Scientist: The site on this Hint domain-containing protein from Pseudohalocynthiibacter mixes greasy side chains with acidic ones and exposed backbone. How does a helical minibinder cover the greasy parts without stranding polar groups?

The target is MEFKQDIVSNDEQILSSVMNHVKQDEPVLELSKPVQDKLVWTLPGICAKSRVFTSFGELPIEALRERDKVRTGNGNYLAVQWIDKIHLDESFLDYHPDAQPIMIRKGSLGPGKPKKDMLVSSQQEVAALGTLGSGGLRSALELTGRPNISTHPQDGVTYYRFHCGEPAIVNIEGLGCSTSP

The starting binder is MTEEELHEKLEEKEDEYFRGEITEDELYKAEIEILLEIAKITGSPNWEKKAKILLWQLEDRVAKRRRRRRRRQ

Here is the predicted structure of the unmutated complex.
């Protein structure tokens, strides 16, 4: 019992238009075929409610704005240049389990580190115990399996990112977190 | 356009979606296009990565709707 006409839908037209537009761009991003088959989750990020130490006090990362000044690990302040977020739906997370957030429980990396539970990208680098320099940074993925640090599956997740025009370690809930352009 | 102007366009598209002026798929399309422009101007891998993720999600949304329509037939 097959009906021979499918109604051409708006979404099929939109997708076709996007694919044509993307294919006509310079090769900064070529989305035509094999590159898509190798998509690996590589973005850092912090979920909402975690508070960034700024010159105005602690602000939830979702409330941060361009030109806000954030405190870095050396005690200096840098102005935020860009703020970004991405939402990953359940289907994406099912296909890319490495994109599921990691819970870093309060105090799991030392007293007051973090001051509150945090959800972060597996690729987010944080200052684990030891030096606050780049040698002390570990990804949340590398820390997974330690007491009170574990994958925390969600049906959907939104990651926030920002940078200050240069690499910096910023204070989020008392935990040093790496940022870069 | 400058990178700053392109980021302003992203915000404008999100506002249009919030006000109901464009559909969610139209928002995906606009963001992918704008992010590819930003990636081209800046050379930053993070904007390109985001555009690829959004495209994957858009393609998945379309595929799901096509499967649902076929099952209902």
């Amino acid at each position: 019992m097959e009906f021979k006409q499918d109604i051409v839908s708006n979404d099929e037209q939109i997708l076709s238009s996007v694919m044509n537009h993307v294919k006509q761009d310079e090769p900064v991003l070529e989305l035509s075929k094999p590159v898509q088959d190798k998509l690996v989750w590589t973005l850092p990020g912090i979920c909402a409610k975690s508070r960034v130490f700024t010159s105005f006090g602690e602000l939830p990362i979702e409330a941060l704005r361009e030109r806000d000044k954030v405190r870095t690990g050396n005690g200096n302040y840098l102005a935020v240049q860009w703020i970004d977020k991405i939402h990953l739906d359940e289907s994406f997370l099912d296909y890319h389990p490495d994109a599921q957030p990691i819970m870093i429980r309060k105090g799991s990396l030392g007293p007051g580190k973090p001051k509150k539970d945090m959800l972060v990208s597996s690729q987010q680098e944080v200052a684990a115990l030891g030096t606050l320099g780049s040698g002390g940074l570990r990804s949340a993925l590398e820390l997974t399996g330690r007491p009170n640090i574990s994958t925390h599956p969600q049906d959907g997740v939104t990651y926030y990112r920002f940078h200050c025009g240069e690499p910096a370690i910023v204070n989020i809930e008392g935990l040093g977190c790496s940022t870069s352009p | 356009m400058t990178e700053e102007e392109l980021h302003e366009k992203l915000e404008e598209k999100e506002d249009e979606y919030f006000r109901g002026e464009i559909t969610e798929d139209e928002l995906y399309k606009a963001e992918i296009e704008i992010l590819l422009e930003i990636a081209k101007i800046t050379g930053s891998p993070n904007w390109e990565k985001k555009a690829k993720i959004l495209l994957w999600q858009l393609e998945d949304r379309v595929a799901k709707r096509r499967r649902r329509r076929r099952r209902r037939q």

Colleague: Every structure and outcome we discuss comes from prediction, not measurement.

Scientist: Take binder edits E to Y at position 33 and Q to M at position 57. E33 touches target H21, while Q57 rests on target F92 and hydrogen-bonds to the backbone of H87 and D89.

Colleague: This mutant is predicted to bind worse. The pose moves, Y33 finds no steady partner, and M57 lies against target I86, L88 and F92. Methionine cannot replace those hydrogen bonds, a plausible cost.

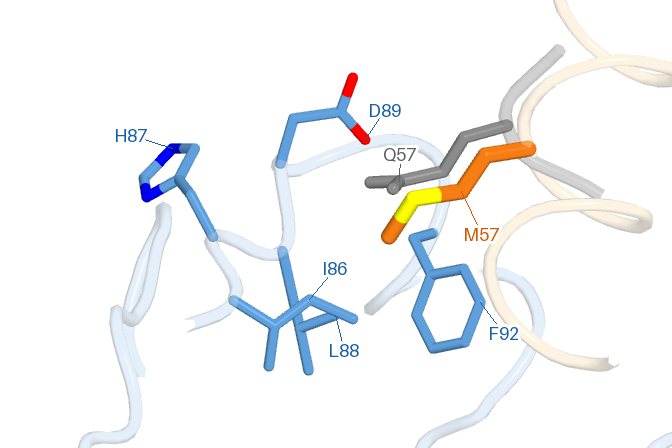
Q to M at position 57 near target H87, D89 and F92, with the old side chain gray, the new orange and target residues blue. The close-ups each come from a single predicted structure, whose polar contacts are dashed; the text follows the consensus of the predictions, so the two can differ.

Scientist: What about E to I at position 14 and I to M at position 53? E14 has no steady contact; I53 nestles among target W41, L43, I86 and F92.

Colleague: It ranks far worse, with no reliable pose. That hydrophobic patch may prefer compact, branched isoleucine, though either edit could be responsible.

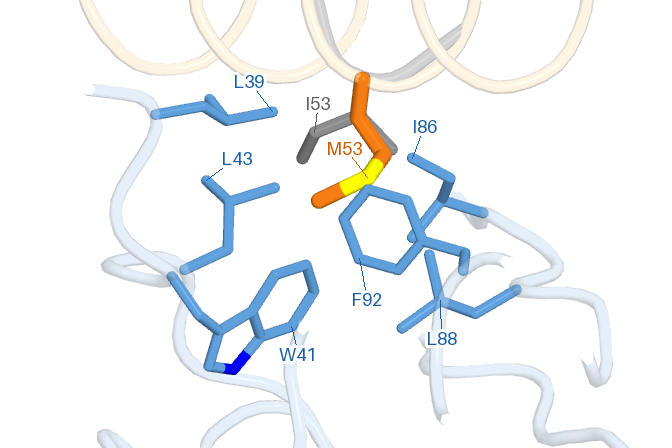
I to M at position 53, overlaid on the earlier pose, among target W41, L43, I86 and F92.

Scientist: Try K to W at position 50 and W to F at position 56. K50 touches target I86, salt-bridges D84 and hydrogen-bonds to the K85 backbone. W56 meets target L39, S91, F92, Y95 and H96.

Colleague: Predicted binding is much worse, and no placement is trustworthy. Removing a charge pair while shrinking a well-surrounded ring may cost two anchors.

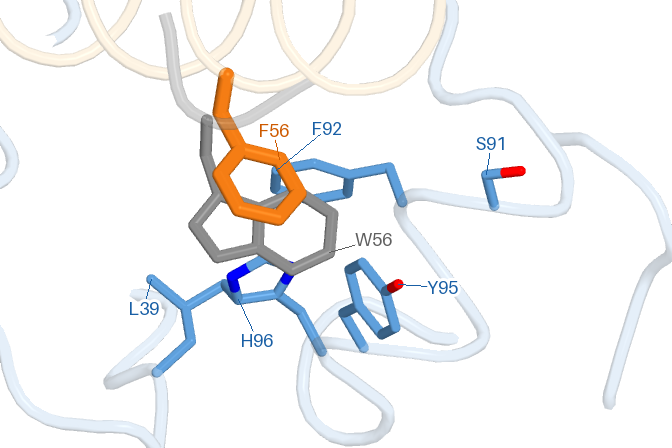
W to F at position 56 beside target L39, F92, Y95 and H96.

Scientist: And E to L at position 3 with L to K at position 54? E3 hydrogen-bonds to target W82, and L54 leans on target I86.

Colleague: Expect a weaker binder. The pose shifts and neither replacement holds a contact. Leucine cannot hydrogen-bond through its side chain, and lysine probably suits the greasy I86 poorly.

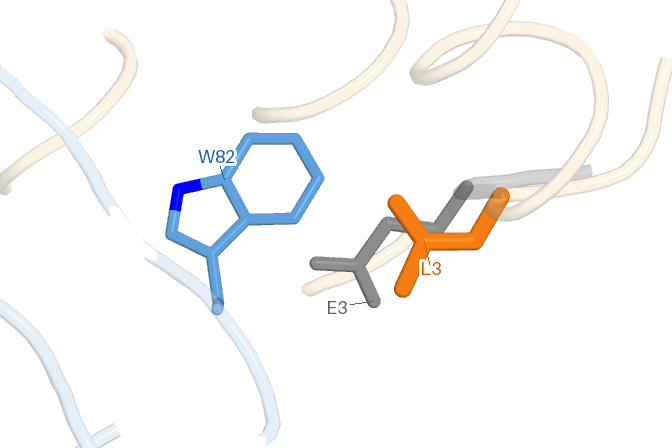
E to L at position 3 near target W82.

Scientist: Suppose W to F at position 56, in that aromatic-rich pocket, comes with E to F at position 48, which has no steady partner.

Colleague: The pair is predicted to impair binding severely. F48 reaches target D25 and E26, but F56 keeps only L39 and H96. Both F56 mutants fare badly, suggesting the pocket needs the larger ring.

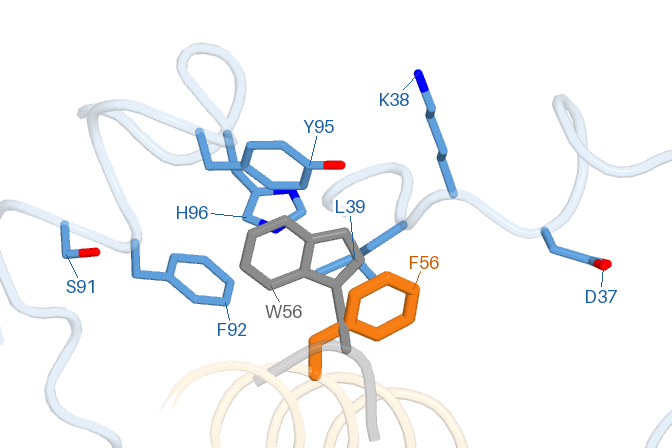
W to F at position 56 with target L39, S91, F92, Y95 and H96.

Scientist: Consider D to S at position 25 and L to I at position 36. Binder D25 sits near the like-charged target D11; L36 touches target V22.

Colleague: The ranking is essentially unchanged. S25 hydrogen-bonds to target D11 and touches I14, while I36 moves to target L31. Any relief from repulsion brings no net gain.

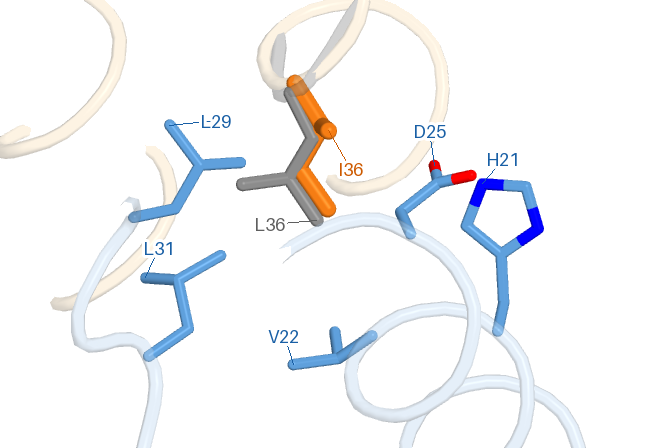
L to I at position 36 near target V22 and L31.

Scientist: How about E to Q at position 33, beside target H21, and K to I at position 40, which lacks a steady contact?

Colleague: Predicted binding stays about level. In a shifted pose, Q33 grazes target L15 and M19, and I40 brushes D11. Both seem peripheral.

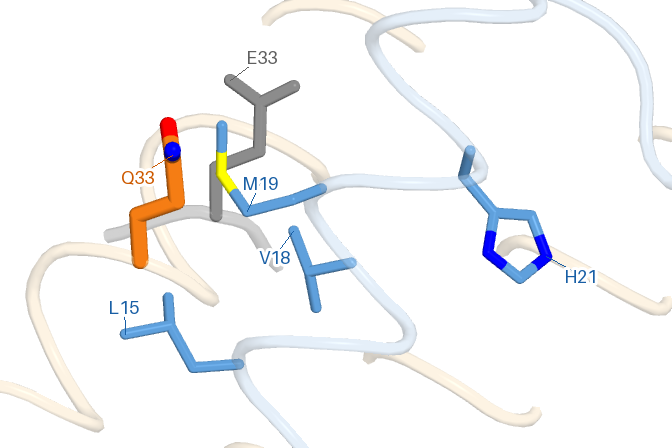
E to Q at position 33 near target L15, M19 and H21.

Scientist: Now K to A at position 40, that unengaged lysine, and D to E at position 60. D60 hydrogen-bonds to target S91, close to the acidic D89.

Colleague: That ranks worse. The binder shifts, A40 stays unengaged, and E60 hardly reaches target S91. The longer acid may misplace the hydrogen bond.

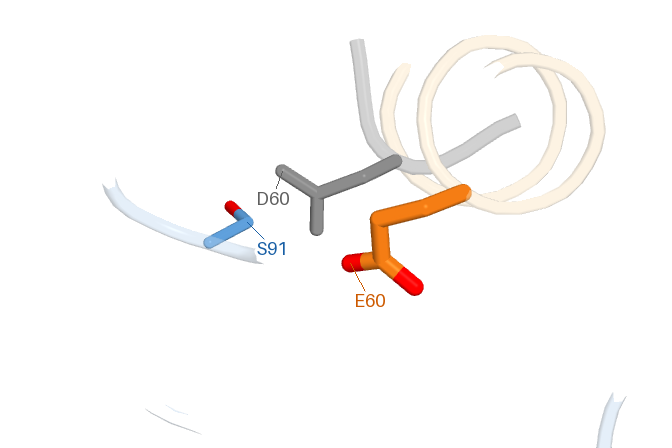
D to E at position 60 beside target S91.

Scientist: What of K to A at position 29 and S to Y at position 44? K29 lies on target I14, S17 and V18; S44, in a loop, skims target P181.

Colleague: These edits are predicted to improve binding, so this mutant becomes the incumbent. A29 gives up its contacts, while Y44 settles against target P181. Aromatic rings pair well with proline, which may explain the gain, though neither edit is isolated.

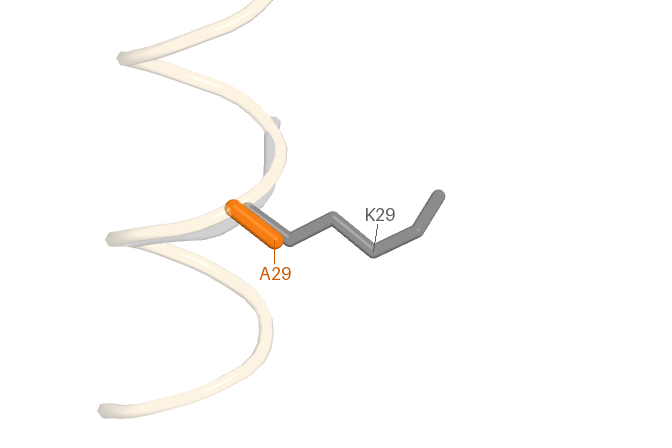
K to A at position 29, with the old binder overlaid on the new pose and no target residue close enough to draw.

Scientist: From there, E to W at position 33 and K to Y at position 49? E33 now grazes target L15, and K49 contacts target T42 and L43.

Colleague: It is expected to be a weaker binder. W33 lies on target L15; Y49 touches W41 and L43 and hydrogen-bonds to the V40 backbone. Yet binder N46 loses its hydrogen bond to target P181, so the added bulk may disturb neighbors.

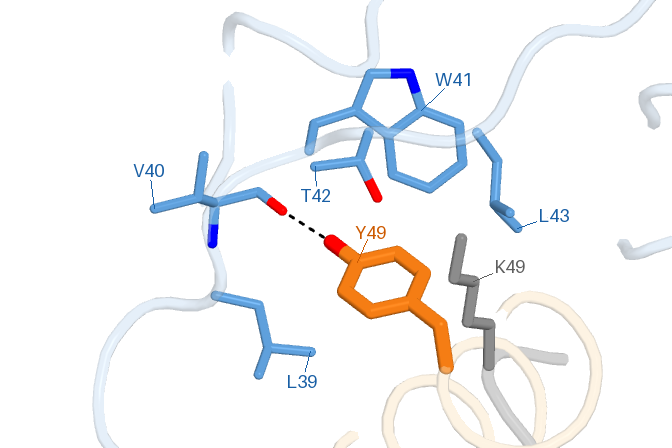
K to Y at position 49 near target V40, W41, T42 and L43.

Scientist: Take W to N at position 47, against target W82, and K to A at position 52, in faint contact with target L39.

Colleague: It ranks alongside the incumbent. The pose adjusts, but both replacements keep those partners, so neither large side chain looks essential.

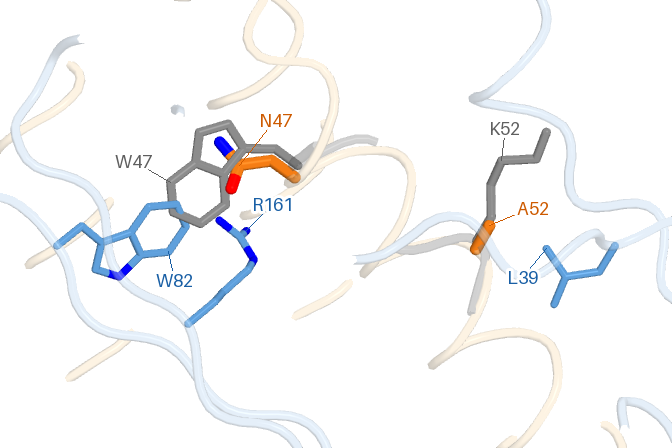
W to N at position 47 and K to A at position 52, with the old binder overlaid on the new pose, near target W82 and L39.

Scientist: And L to Y at position 55, which rests on target M19, with D to E at position 60, the partner of target S91?

Colleague: This is predicted to bind far worse. Y55 turns to target L31, hydrogen-bonding to its backbone, and E60 again loses the bond to S91. That repeated loss implicates glutamate, though tyrosine may add to the damage.

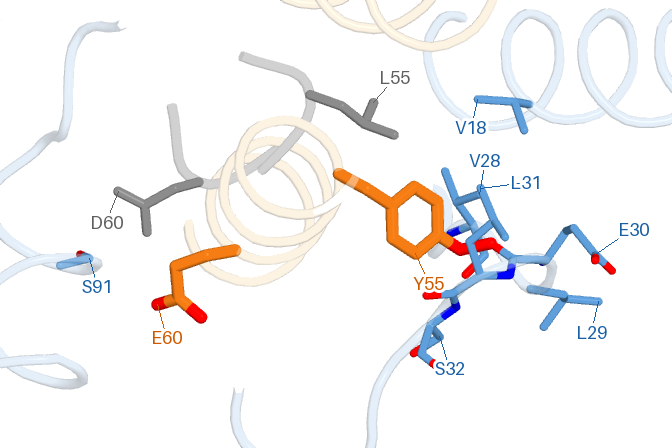
L to Y at position 55 and D to E at position 60 near target L31 and S91.

Scientist: Consider H to I at position 7 and N to D at position 46. H7 hydrogen-bonds to target W82. N46 touches target L43 and R161 and hydrogen-bonds to the P181 backbone.

Colleague: The mutant ranks far worse. D46 salt-bridges target R161, but the pose shifts, I7 scarcely meets W82, and binder Y44 leaves target P181. The charge pair apparently cannot repay the lost hydrogen bonds and packing.

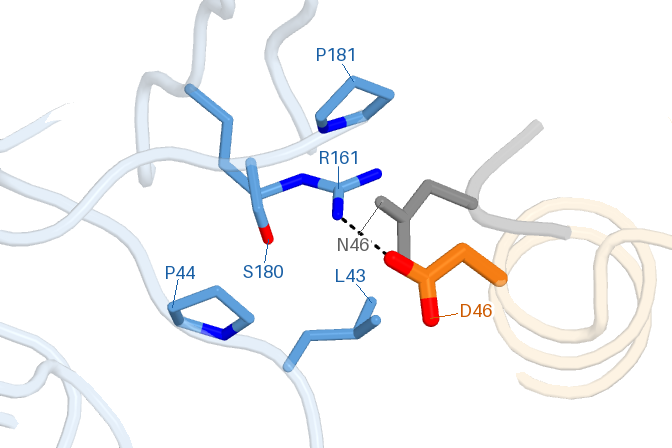
N to D at position 46 near target L43, R161 and P181.

Scientist: What about E to D at position 14, without a steady partner, and K to A at position 49, against target T42 and L43?

Colleague: Expect a stronger binder, and our new incumbent. The pose shifts, D14 remains unengaged, and A49 keeps only target L43. A small residue may allow closer seating, consistent with tyrosine faring worse there, but the contacts don't settle it.

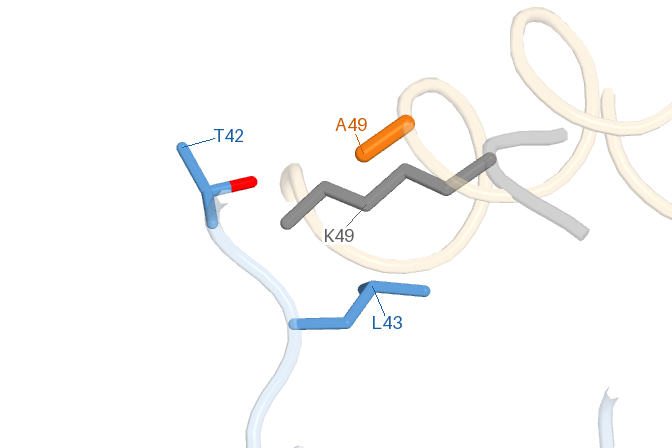
K to A at position 49 beside target T42 and L43.

Scientist: Then L to V at position 58, touching target V22, and E to Q at position 59, brushing target K33 and Q36?

Colleague: Predicted binding hardly changes, so the incumbent stays. V58 skims target I14 and L15, while Q59 meets V35 and hydrogen-bonds to Q36. Gains and losses may cancel.

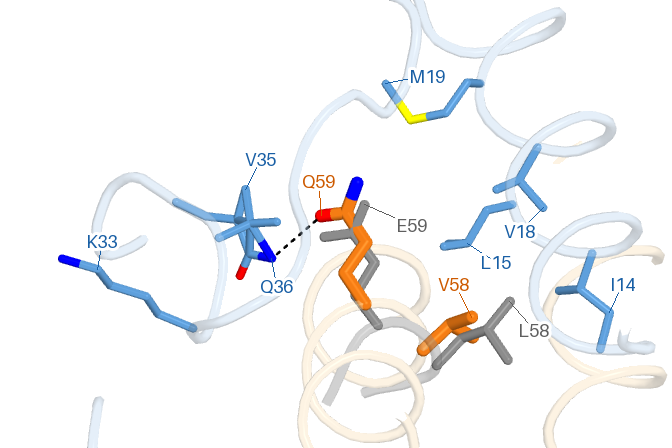
E to Q at position 59 and L to V at position 58 near target I14, L15, V35 and Q36.

Scientist: And L to P at position 58, again by target V22, with R to Y at position 69, which has no steady contact?

Colleague: That ranks far worse, without a dependable pose. Since valine is tolerated at 58, proline probably disrupts the binder's third helix, which carries most of the interface.

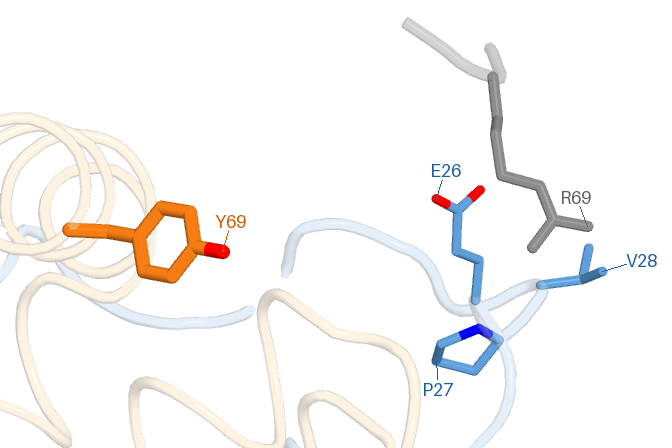
R to Y at position 69, overlaid on the earlier pose, near target E26, P27 and V28.

Scientist: Which design comes out best?

Colleague: The incumbent, carrying D14, A29, Y44 and A49. It ranks far better than the start, with a confidently predicted interface.

Its sequence is MTEEELHEKLEEKDDEYFRGEITEDELYAAEIEILLEIAKITGYPNWEAKAKILLWQLEDRVAKRRRRRRRRQ

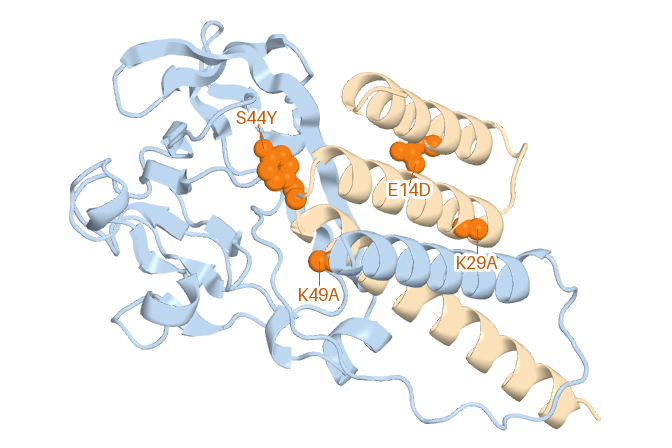
The final complex, with the target pale blue, the binder pale orange and side chains that differ from the start as orange spheres.

Scientist: So what does this target want?

Colleague: The predictions favor a hydrophobic core on an unbroken third helix: binder I53 against target W41, L43, I86 and F92, L54 on I86, and the large W56 among L39, F92, Y95 and H96. Around it they favor precisely placed polar groups: binder K50 for target D84, N46 and Q57 for exposed backbone, and the short D60 for S91. An aromatic at 44 and a small residue at 49 also look helpful. Since edits come in pairs, individual credit is tentative, but the predictions argue against shrinking W56, lengthening D60, aromatics at 33 or 49, proline at 58, and trading hydrogen bonds for greasy contacts.